Target, the medium/long-chain acyl-CoA thioesterase YigI from Mycobacteriales: MTSNIFELFELIGYRDAPGSADEAVVELPVAPHVVNTNGGLQGGLLATLVDTAAGKLAMRQLPSGHSVVTSDLNLRYLRPVTDGSARAIARIVHTGKRSMVIQVDIFTVPDNDLAVIASVSFAKIQAKEATS

Starting design, an 82-residue minibinder: NNGDGSATIRRLVAFAFRSEGEDDFAIVVIFEDEEGRLFADIIVLSDGELTFYEIPLTPDGRVDPSVDDPDVDLLREILSLV

Backbone model:
Amino acid sequence: MTSNIFELFELIGYRDAPGSADEAVVELPVAPHVVNTNGGLQGGLLATLVDTAAGKLAMRQLPSGHSVVTSDLNLRYLRPVTDGSARAIARIVHTGKRSMVIQVDIFTVPDNDLAVIASVSFAKIQAKEATS
Amino acid sequence: NNGDGSATIRRLVAFAFRSEGEDDFAIVVIFEDEEGRLFADIIVLSDGELTFYEIPLTPDGRVDPSVDDPDVDLLREILSLV
Repeated sequence: MTSNIFELFELIGYRDAPGSADEAVVELPVAPHVVNTNGGLQGGLLATLVDTAAGKLAMRQLPSGHSVVTSDLNLRYLRPVTDGSARAIARIVHTGKRSMVIQVDIFTVPDNDLAVIASVSFAKIQAKEATS
Repeated sequence: NNGDGSATIRRLVAFAFRSEGEDDFAIVVIFEDEEGRLFADIIVLSDGELTFYEIPLTPDGRVDPSVDDPDVDLLREILSLV
């Protein structure tokens, strides 16, 4: 259990946003302590946001006692997020018997420019297998 | 790198580690770039302060000997825990 990542996200201002049954939306504000030397949100933090948004959506698709583990995550960074917020939008691309593929796009707020495109693949597992 | 390229996450780990005062917190994201080079983004929360590092790694996942950072011993310790 990685409850410490939720503590980090609360500290930096991570926020859930309204989504739909097939869509999860999370936001992360730009602040001086989370930017790189060029003033954009740190790449590793954006990657963490992608994994979190995708995992949240994936977990909502599963019956009780099941979870997911990330099997693959690829990102393309298109432009920095330097002001306002980063808005990550996760959508299901494919659901299989043992896997899911989720696309996550990150947009700048308020300008709504595409900053990151990402693909996250999950393996589906039962909860007691996740403790090994 | 500053967000113009692609990467594959090899490992993402979040954990607490012991330091002066209360437990501190780290996230380690290990990337592979399109050329197969490894690097780590390390996010440390200590005494209410966030510090970010981006460092190259050797192919076996250790801090590259070329790294010249005053915190390099801390970074080696953090990586040894993941």

The site had two parts. Target strand D72 to Y77 offered a backbone edge that paired with the binder's first strand. Beside it, target helices carrying I5, L8, L11, G44, L45 and T48 formed a mostly nonpolar surface for the binder's sheet, bordered by loop residues V34 and Q42. All structures and effects on binding described here were computed, not measured.

## Trial 1: positions 15 and 31

F15->L/F31->V was expected to weaken the complex greatly relative to the starting design, the first baseline. Neither phenylalanine, on binder strands 1 and 2, had made a consistent target contact, yet the variant could not be placed reliably. The lost bulk may have disturbed the binder's own packing. Both edits were dropped.

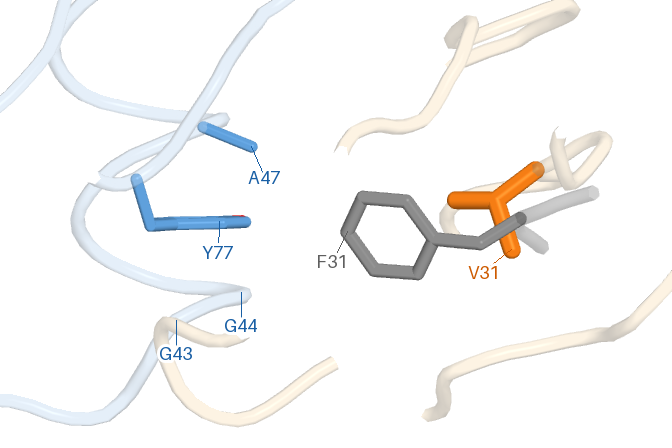
Binder edit F31->V, with the old side chain gray, the new one orange, and target G43, G44, A47 and Y77 blue. Dashes in these pictures mark polar contacts in a single prediction; the text counts only contacts that most of the models share.

## Trial 2: position 25

As a variant of the baseline, F25->N was predicted to be a far stronger binder. On strand 2, asparagine kept the ring's contacts with target N4, I5 and L8 and added a hydrogen bond to the I5 backbone. Binder I9, A14 and I27 gained packing against target A47, I5 and F9, respectively, while binder L50 left target L8. A small polar side chain probably let the sheet settle against the start of this helix. The variant became the baseline.

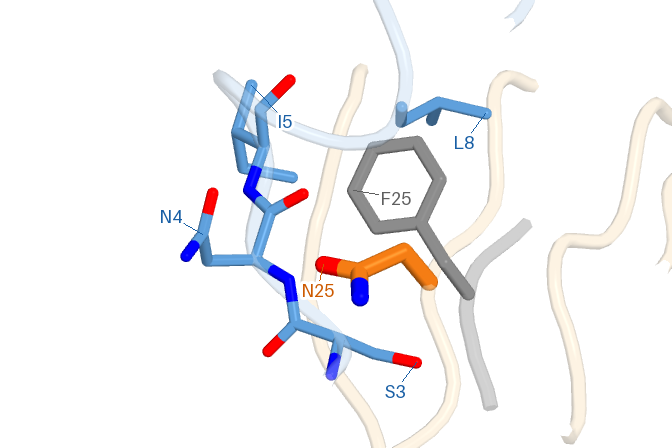
Binder edit F25->N beside target S3, N4, I5 and L8.

## Trial 3: positions 7 and 52

For A7->V/F52->L, predicted binding went up. Binder V7 kept the backbone pairing with target L75 and added side-chain packing against L75 and Y77. On strand 4, F52 had touched only target Q42 in the baseline, whereas leucine also reached V34 and V35. Binder Y53 gained a backbone hydrogen bond to target Q42, although binder N25 lost its packing against target I5 and L8. Better nonpolar fit at either edited position could explain the gain, and both edits were carried forward.

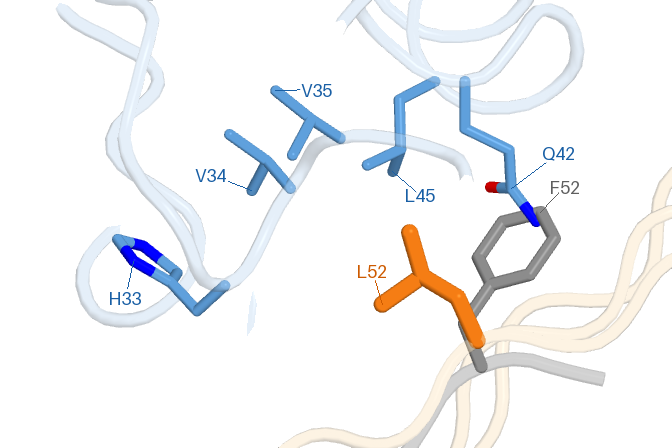
Binder edit F52->L among target H33, V34, V35, Q42 and L45.

## Trial 4: positions 8 and 12

When T8->W/L12->K was modeled, the complex was strongly destabilized. On strand 1, tryptophan replaced threonine's hydrogen bond to target N74 with packing. Lysine formed a salt bridge with target D51 and touched T48, but lost leucine's contact with A47. A salt bridge may not repay the cost of taking charges out of water, though either edit could have been responsible. Neither was kept.

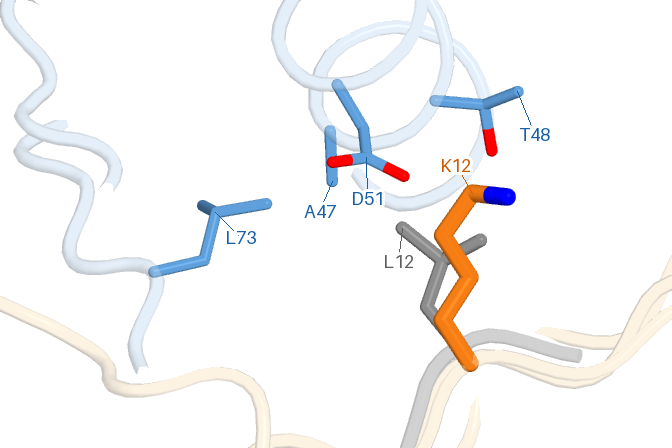
Binder edit L12->K near target A47, T48, D51 and L73.

## Trial 5: positions 41 and 50

The D41->Y/L50->Q mutant had sharply diminished predicted binding. Binder D41, on strand 3, had hydrogen-bonded to the backbone of target G44, and L50, on strand 4, had rested against target I12 and H33. The variant had no dependable placement. Aspartate suits the exposed amides at a helix start, where tyrosine may be too bulky, and glutamine is a poor match for a nonpolar patch. The baseline stood.

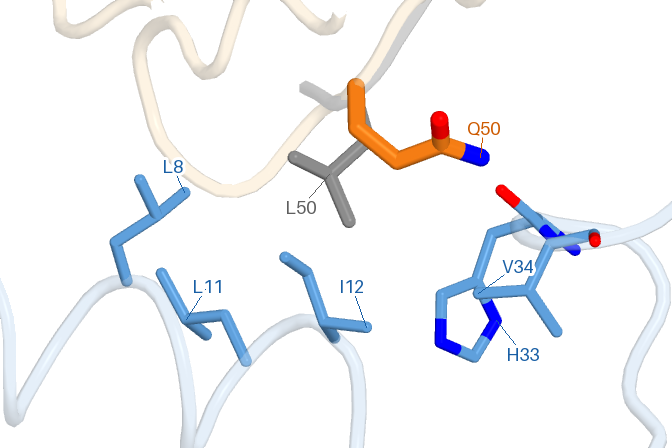
Binder edit L50->Q, laid onto the earlier pose, with target L8, L11, I12, H33 and V34.

## Trial 6: positions 14 and 27

With A14->M/I27->F, computed binding was much weaker than the baseline's. Binder residue 14 still touched target I5, and residue 27 still touched target L8 and F9, so the contacts did not explain the loss. The larger side chains may have crowded an already filled space. Both were discarded.

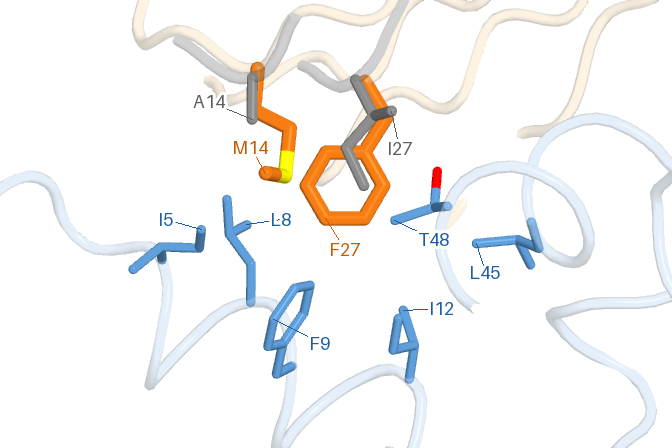
Binder edits A14->M/I27->F against target I5, L8, F9, I12, L45 and T48.

## Trial 7: positions 6 and 9

S6->P/I9->V was expected to strengthen the complex. In the loop before strand 1, proline traded serine's hydrogen bond to target R76 for packing against it. Valine kept both backbone pairing and packing with target L73 but no longer reached L75. Proline restricts the backbone and valine favors strands, so the pair may have steadied this segment in its bound shape. Both entered the baseline.

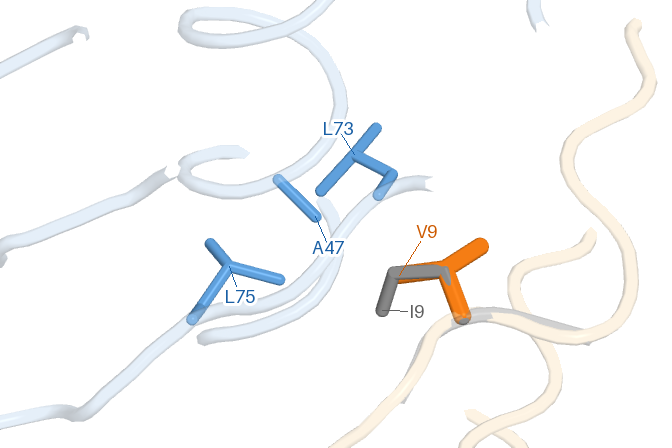
Binder edit I9->V beside target A47, L73 and L75.

## Trial 8: positions 45 and 54

The L45->D/E54->Q variant was predicted to bind about as well as the baseline. On strand 3, aspartate kept contact with target L8 but lost L11, while glutamine on strand 4 lost glutamate's contact with target Q42. These contacts apparently mattered little, unless the edits offset each other. The baseline was retained.

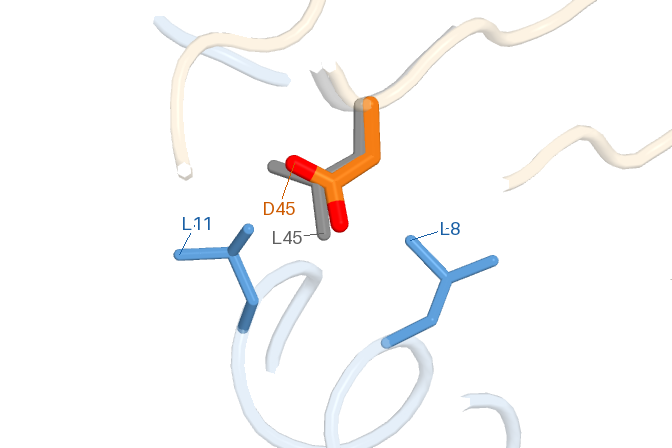
Binder edit L45->D next to target L8 and L11.

## Trial 9: positions 16 and 27

For A16->H/I27->R, predicted binding fell steeply. Binder A16 had only grazed target S3, and histidine found no lasting partner. Arginine gave up isoleucine's packing against target L8 and F9 and met T48 instead, while binder L50 lost target I12. Charge on this nonpolar patch was a plausible cause, though it was not tested alone. Neither edit was adopted.

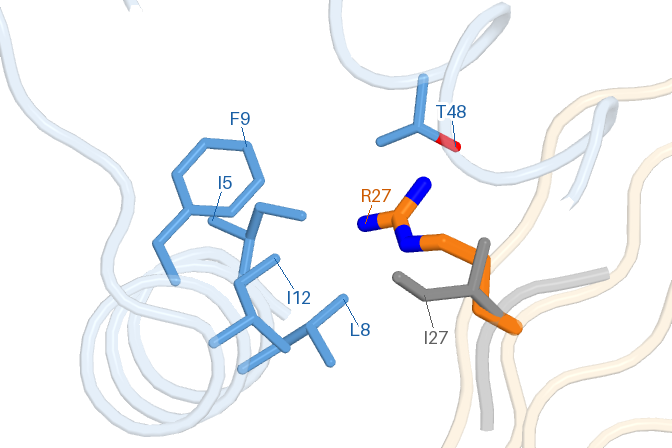
Binder edit I27->R with target I5, L8, F9, I12 and T48.

## Trial 10: positions 7 and 42

Modeling V7->L/I42->Q gave a much less stable complex. Leucine held the backbone pairing with target L75 but packed only against Y77, which binder F31 no longer touched. Binder residue 42 lost its faint contact with target Q42. That target residue gained a hydrogen bond to binder D41 but lost binder Y53 and E54. Leucine's shape may have fitted less well, or glutamine may have unsettled strand 3. Both were dropped.

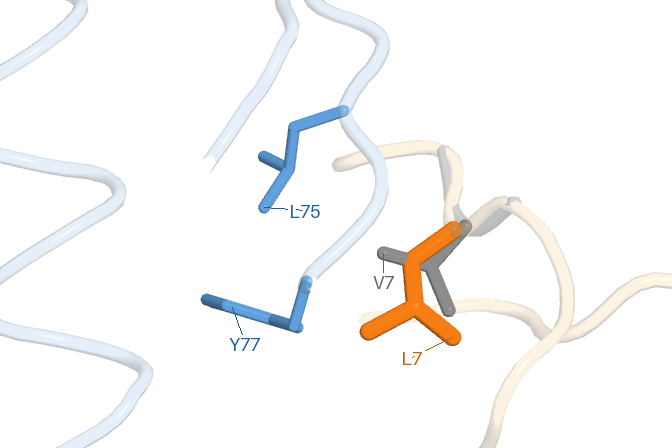
Binder edit V7->L against target L75 and Y77.

## Trial 11: positions 26 and 29

In the A26->F/V29->Y mutant, computed binding was greatly diminished. On strand 2, phenylalanine made no stable target contact. Tyrosine extended from target G44 to A47 and T48, hydrogen-bonding to the latter. However, the binder shifted: V7 lost its backbone pairing with target L75, and binder T8 paired with target Y77. The added bulk probably pushed the strands out of register, changing which residues faced each other. The baseline stood.

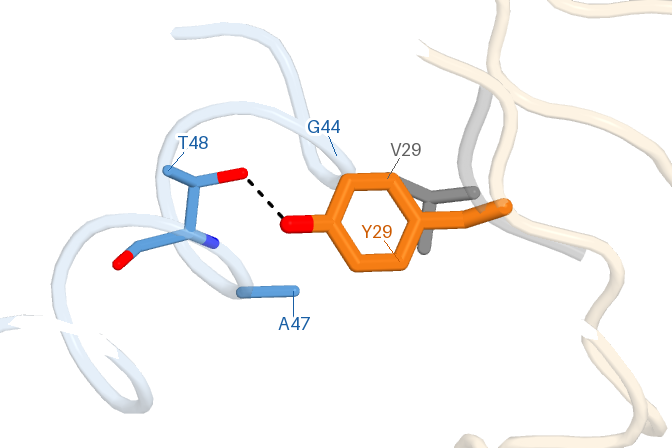
Binder edit V29->Y beside target G44, A47 and T48.

## Trial 12: positions 6 and 45

With P6->S/L45->V, predicted binding weakened relative to the baseline. Serine lost proline's packing against target R76, and valine touched target L8 but not L11. The binder moved, breaking the hydrogen bonds from its V7 and T8 to target L75 and N74. Since losing L11 had been tolerated in trial 8, proline's removal seemed the likelier cause. Neither edit was kept.

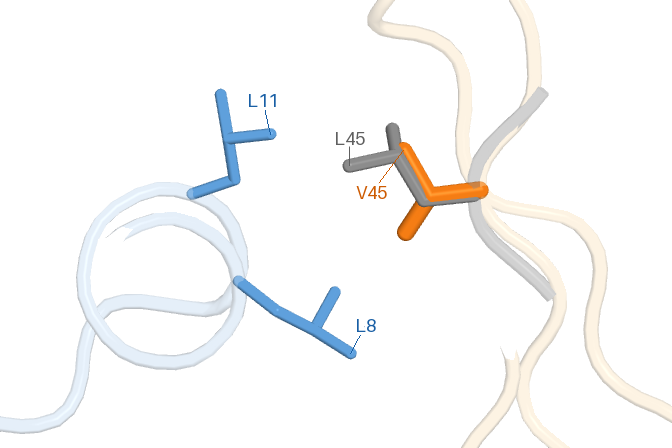
Binder edit L45->V near target L8 and L11.

## Trial 13: position 50

L50->I was expected to leave the complex essentially unchanged. Both isomers lay against target L11, I12 and H33, suggesting that the exact branching of this nonpolar side chain mattered little. Leucine stayed.

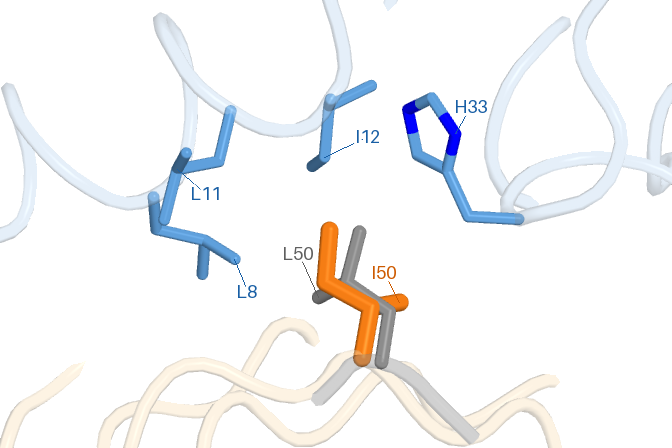
Binder edit L50->I among target L8, L11, I12 and H33.

## Trial 14: position 54

As a variant of the baseline, E54->D was predicted to be a comparable binder. The shorter acid hydrogen-bonded to target Q42, where glutamate had packed. Water competes for such bonds, which may explain why the exchange brought no advantage. Glutamate was retained.

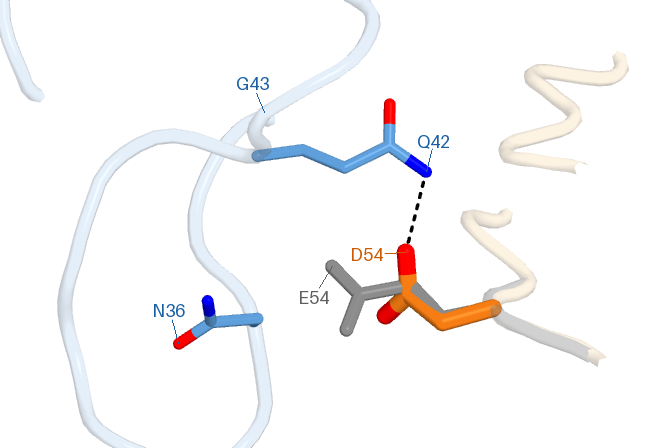
Binder edit E54->D with target N36, Q42 and G43.

## Trial 15: positions 9 and 25

For V9->W/N25->V, computed binding was far lower. Tryptophan lost valine's pairing and packing with target L73 and lay against N74 and R76, as the binder slid to pair its T8 with target Y77. Binder residue 25 only brushed the target before and after. The indole was probably too large for the original register, although the edits were not separated. Both were discarded.

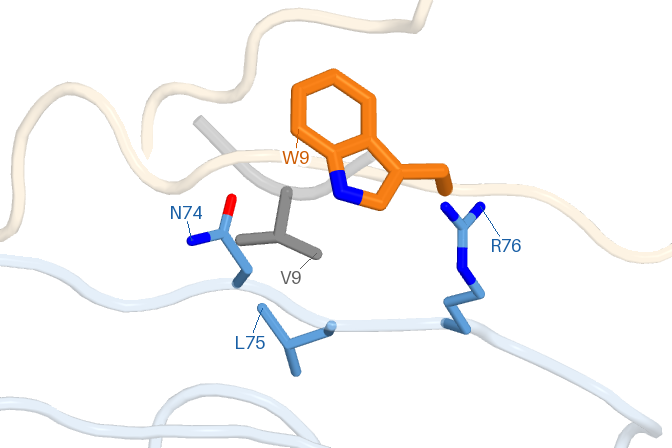
Binder edit V9->W, with the old binder laid onto the new pose, near target N74, L75 and R76.

## Trial 16: positions 26 and 53

When A26->W/Y53->Q was modeled, the complex was severely destabilized. Tryptophan, like alanine, hardly reached target L8, while binder residue 53 lost its backbone hydrogen bond to target Q42. Strand 1 slipped as in trial 11. Both trials placed a large ring at binder position 26, which suggested that bulk there was unwelcome without isolating it. The baseline was unchanged.

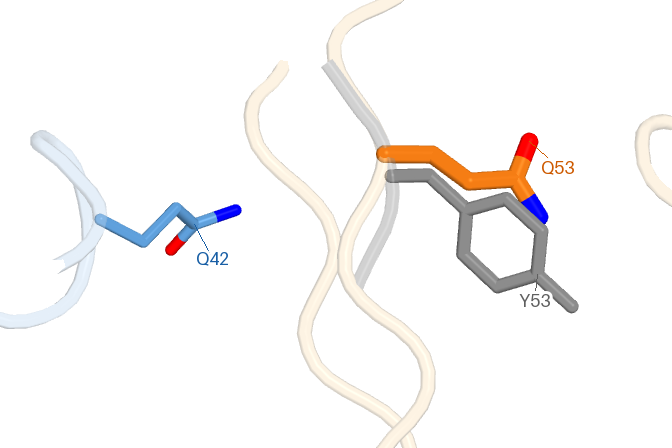
Binder edit Y53->Q beside target Q42.

## Trial 17: position 18

The R18->M mutant had diminished predicted binding. Neither side chain at this strand 1 position engaged the target consistently, yet the binder shifted, its P6 leaving target R76 and its V7 leaving target L75. No local contact explained the movement, so the effect may have passed through the binder's fold. Arginine stayed.

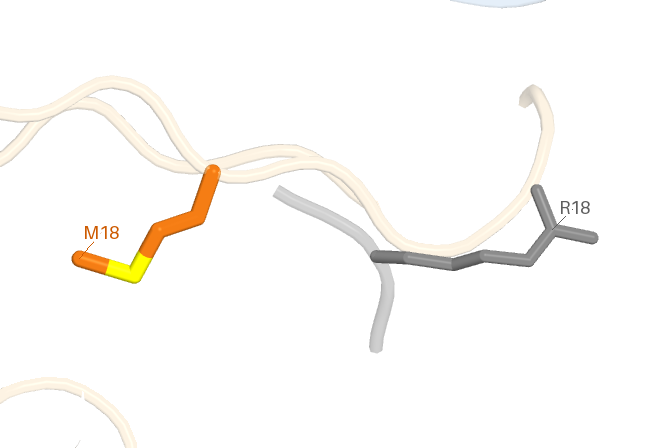
Binder edit R18->M, with the old binder laid onto the new pose and no target residue close enough to draw.

## Trial 18: positions 9 and 42

With V9->F/I42->E, predicted binding was far weaker than the baseline's. Binder V9 had paired with target L73, and binder I42 had skimmed target Q42, but the variant's placement was too uncertain to assign contacts. An aromatic at position 9 may again have been too large, or the new charge may have disrupted strand 3. Both edits were dropped.

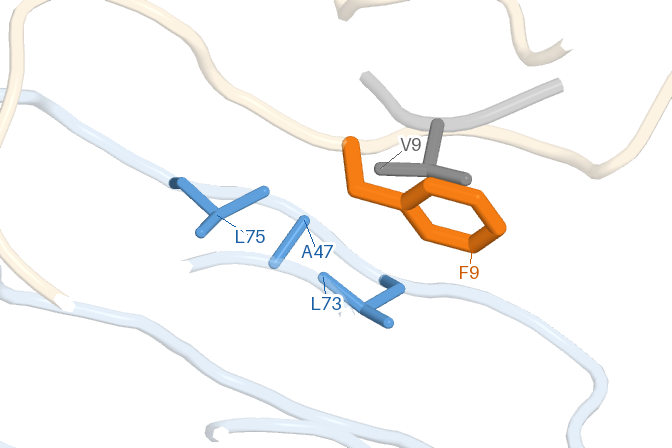
Binder edit V9->F, laid onto the earlier pose, with target A47, L73 and L75.

## Trial 19: position 6

P6->A was expected to weaken the complex greatly. Alanine lost the packing against target R76 and only grazed Y77 and L78. Binder V7 came away from target L75, and binder T8 exchanged its bond to target N74 for pairing with Y77. This single edit supported the inference that proline helped hold the strand in register, and proline was kept.

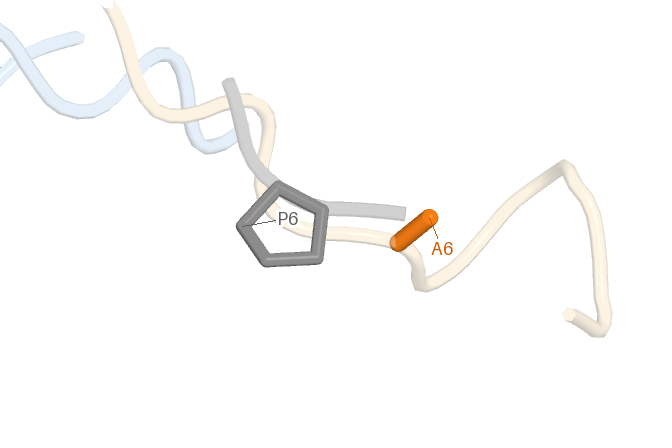
Binder edit P6->A, with the old binder laid onto the new pose and no target residue within drawing range.

## What the predictions favor

The best design was the baseline from trial 7, which carried S6->P/A7->V/I9->V/F25->N/F52->L and was predicted to bind far better than the start.

Final design: NNGDGPVTVRRLVAFAFRSEGEDDNAIVVIFEDEEGRLFADIIVLSDGELTLYEIPLTPDGRVDPSVDDPDVDLLREILSLV

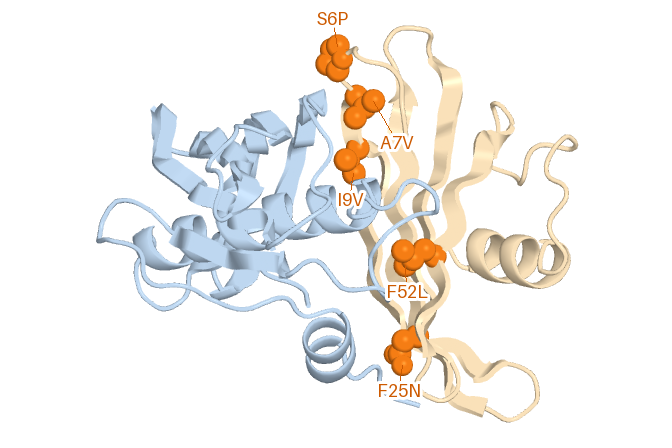
The whole final complex, with the target pale blue, the binder pale orange, and side chains that differ from the start as orange spheres.

Along the target's strand edge, the predictions favored one register, with binder V7 paired to target L75, binder V9 paired to target L73, and binder T8 hydrogen-bonded to target N74. Compact, beta-branched side chains suited this stretch, preceded by proline at position 6 against target R76.

Over the helices and loops, they favored moderately sized nonpolar side chains: binder I27 on target L8 and F9, binder V29 on target G44, leucine or isoleucine at binder 50 on target L11, I12 and H33, and binder L52 on target V34 and V35. Binder F31 covered target G44, A47 and Y77. Small polar residues suited the helix starts, with binder D41 bonded to the backbone of target G44 and asparagine much preferred to phenylalanine at binder 25, although its final contacts were faint. Binder positions 45 and 54 appeared more permissive.

The predictions disfavored replacing binder P6, and also R18->M despite its lack of target contact. On the evidence of paired edits, they also argued against aromatics at binder positions 8, 9, 26, 27, 29 and 41, positive charge at 12 or 27, and shrinking F15 and F31 together. New contacts did not compensate when the strand lost its register.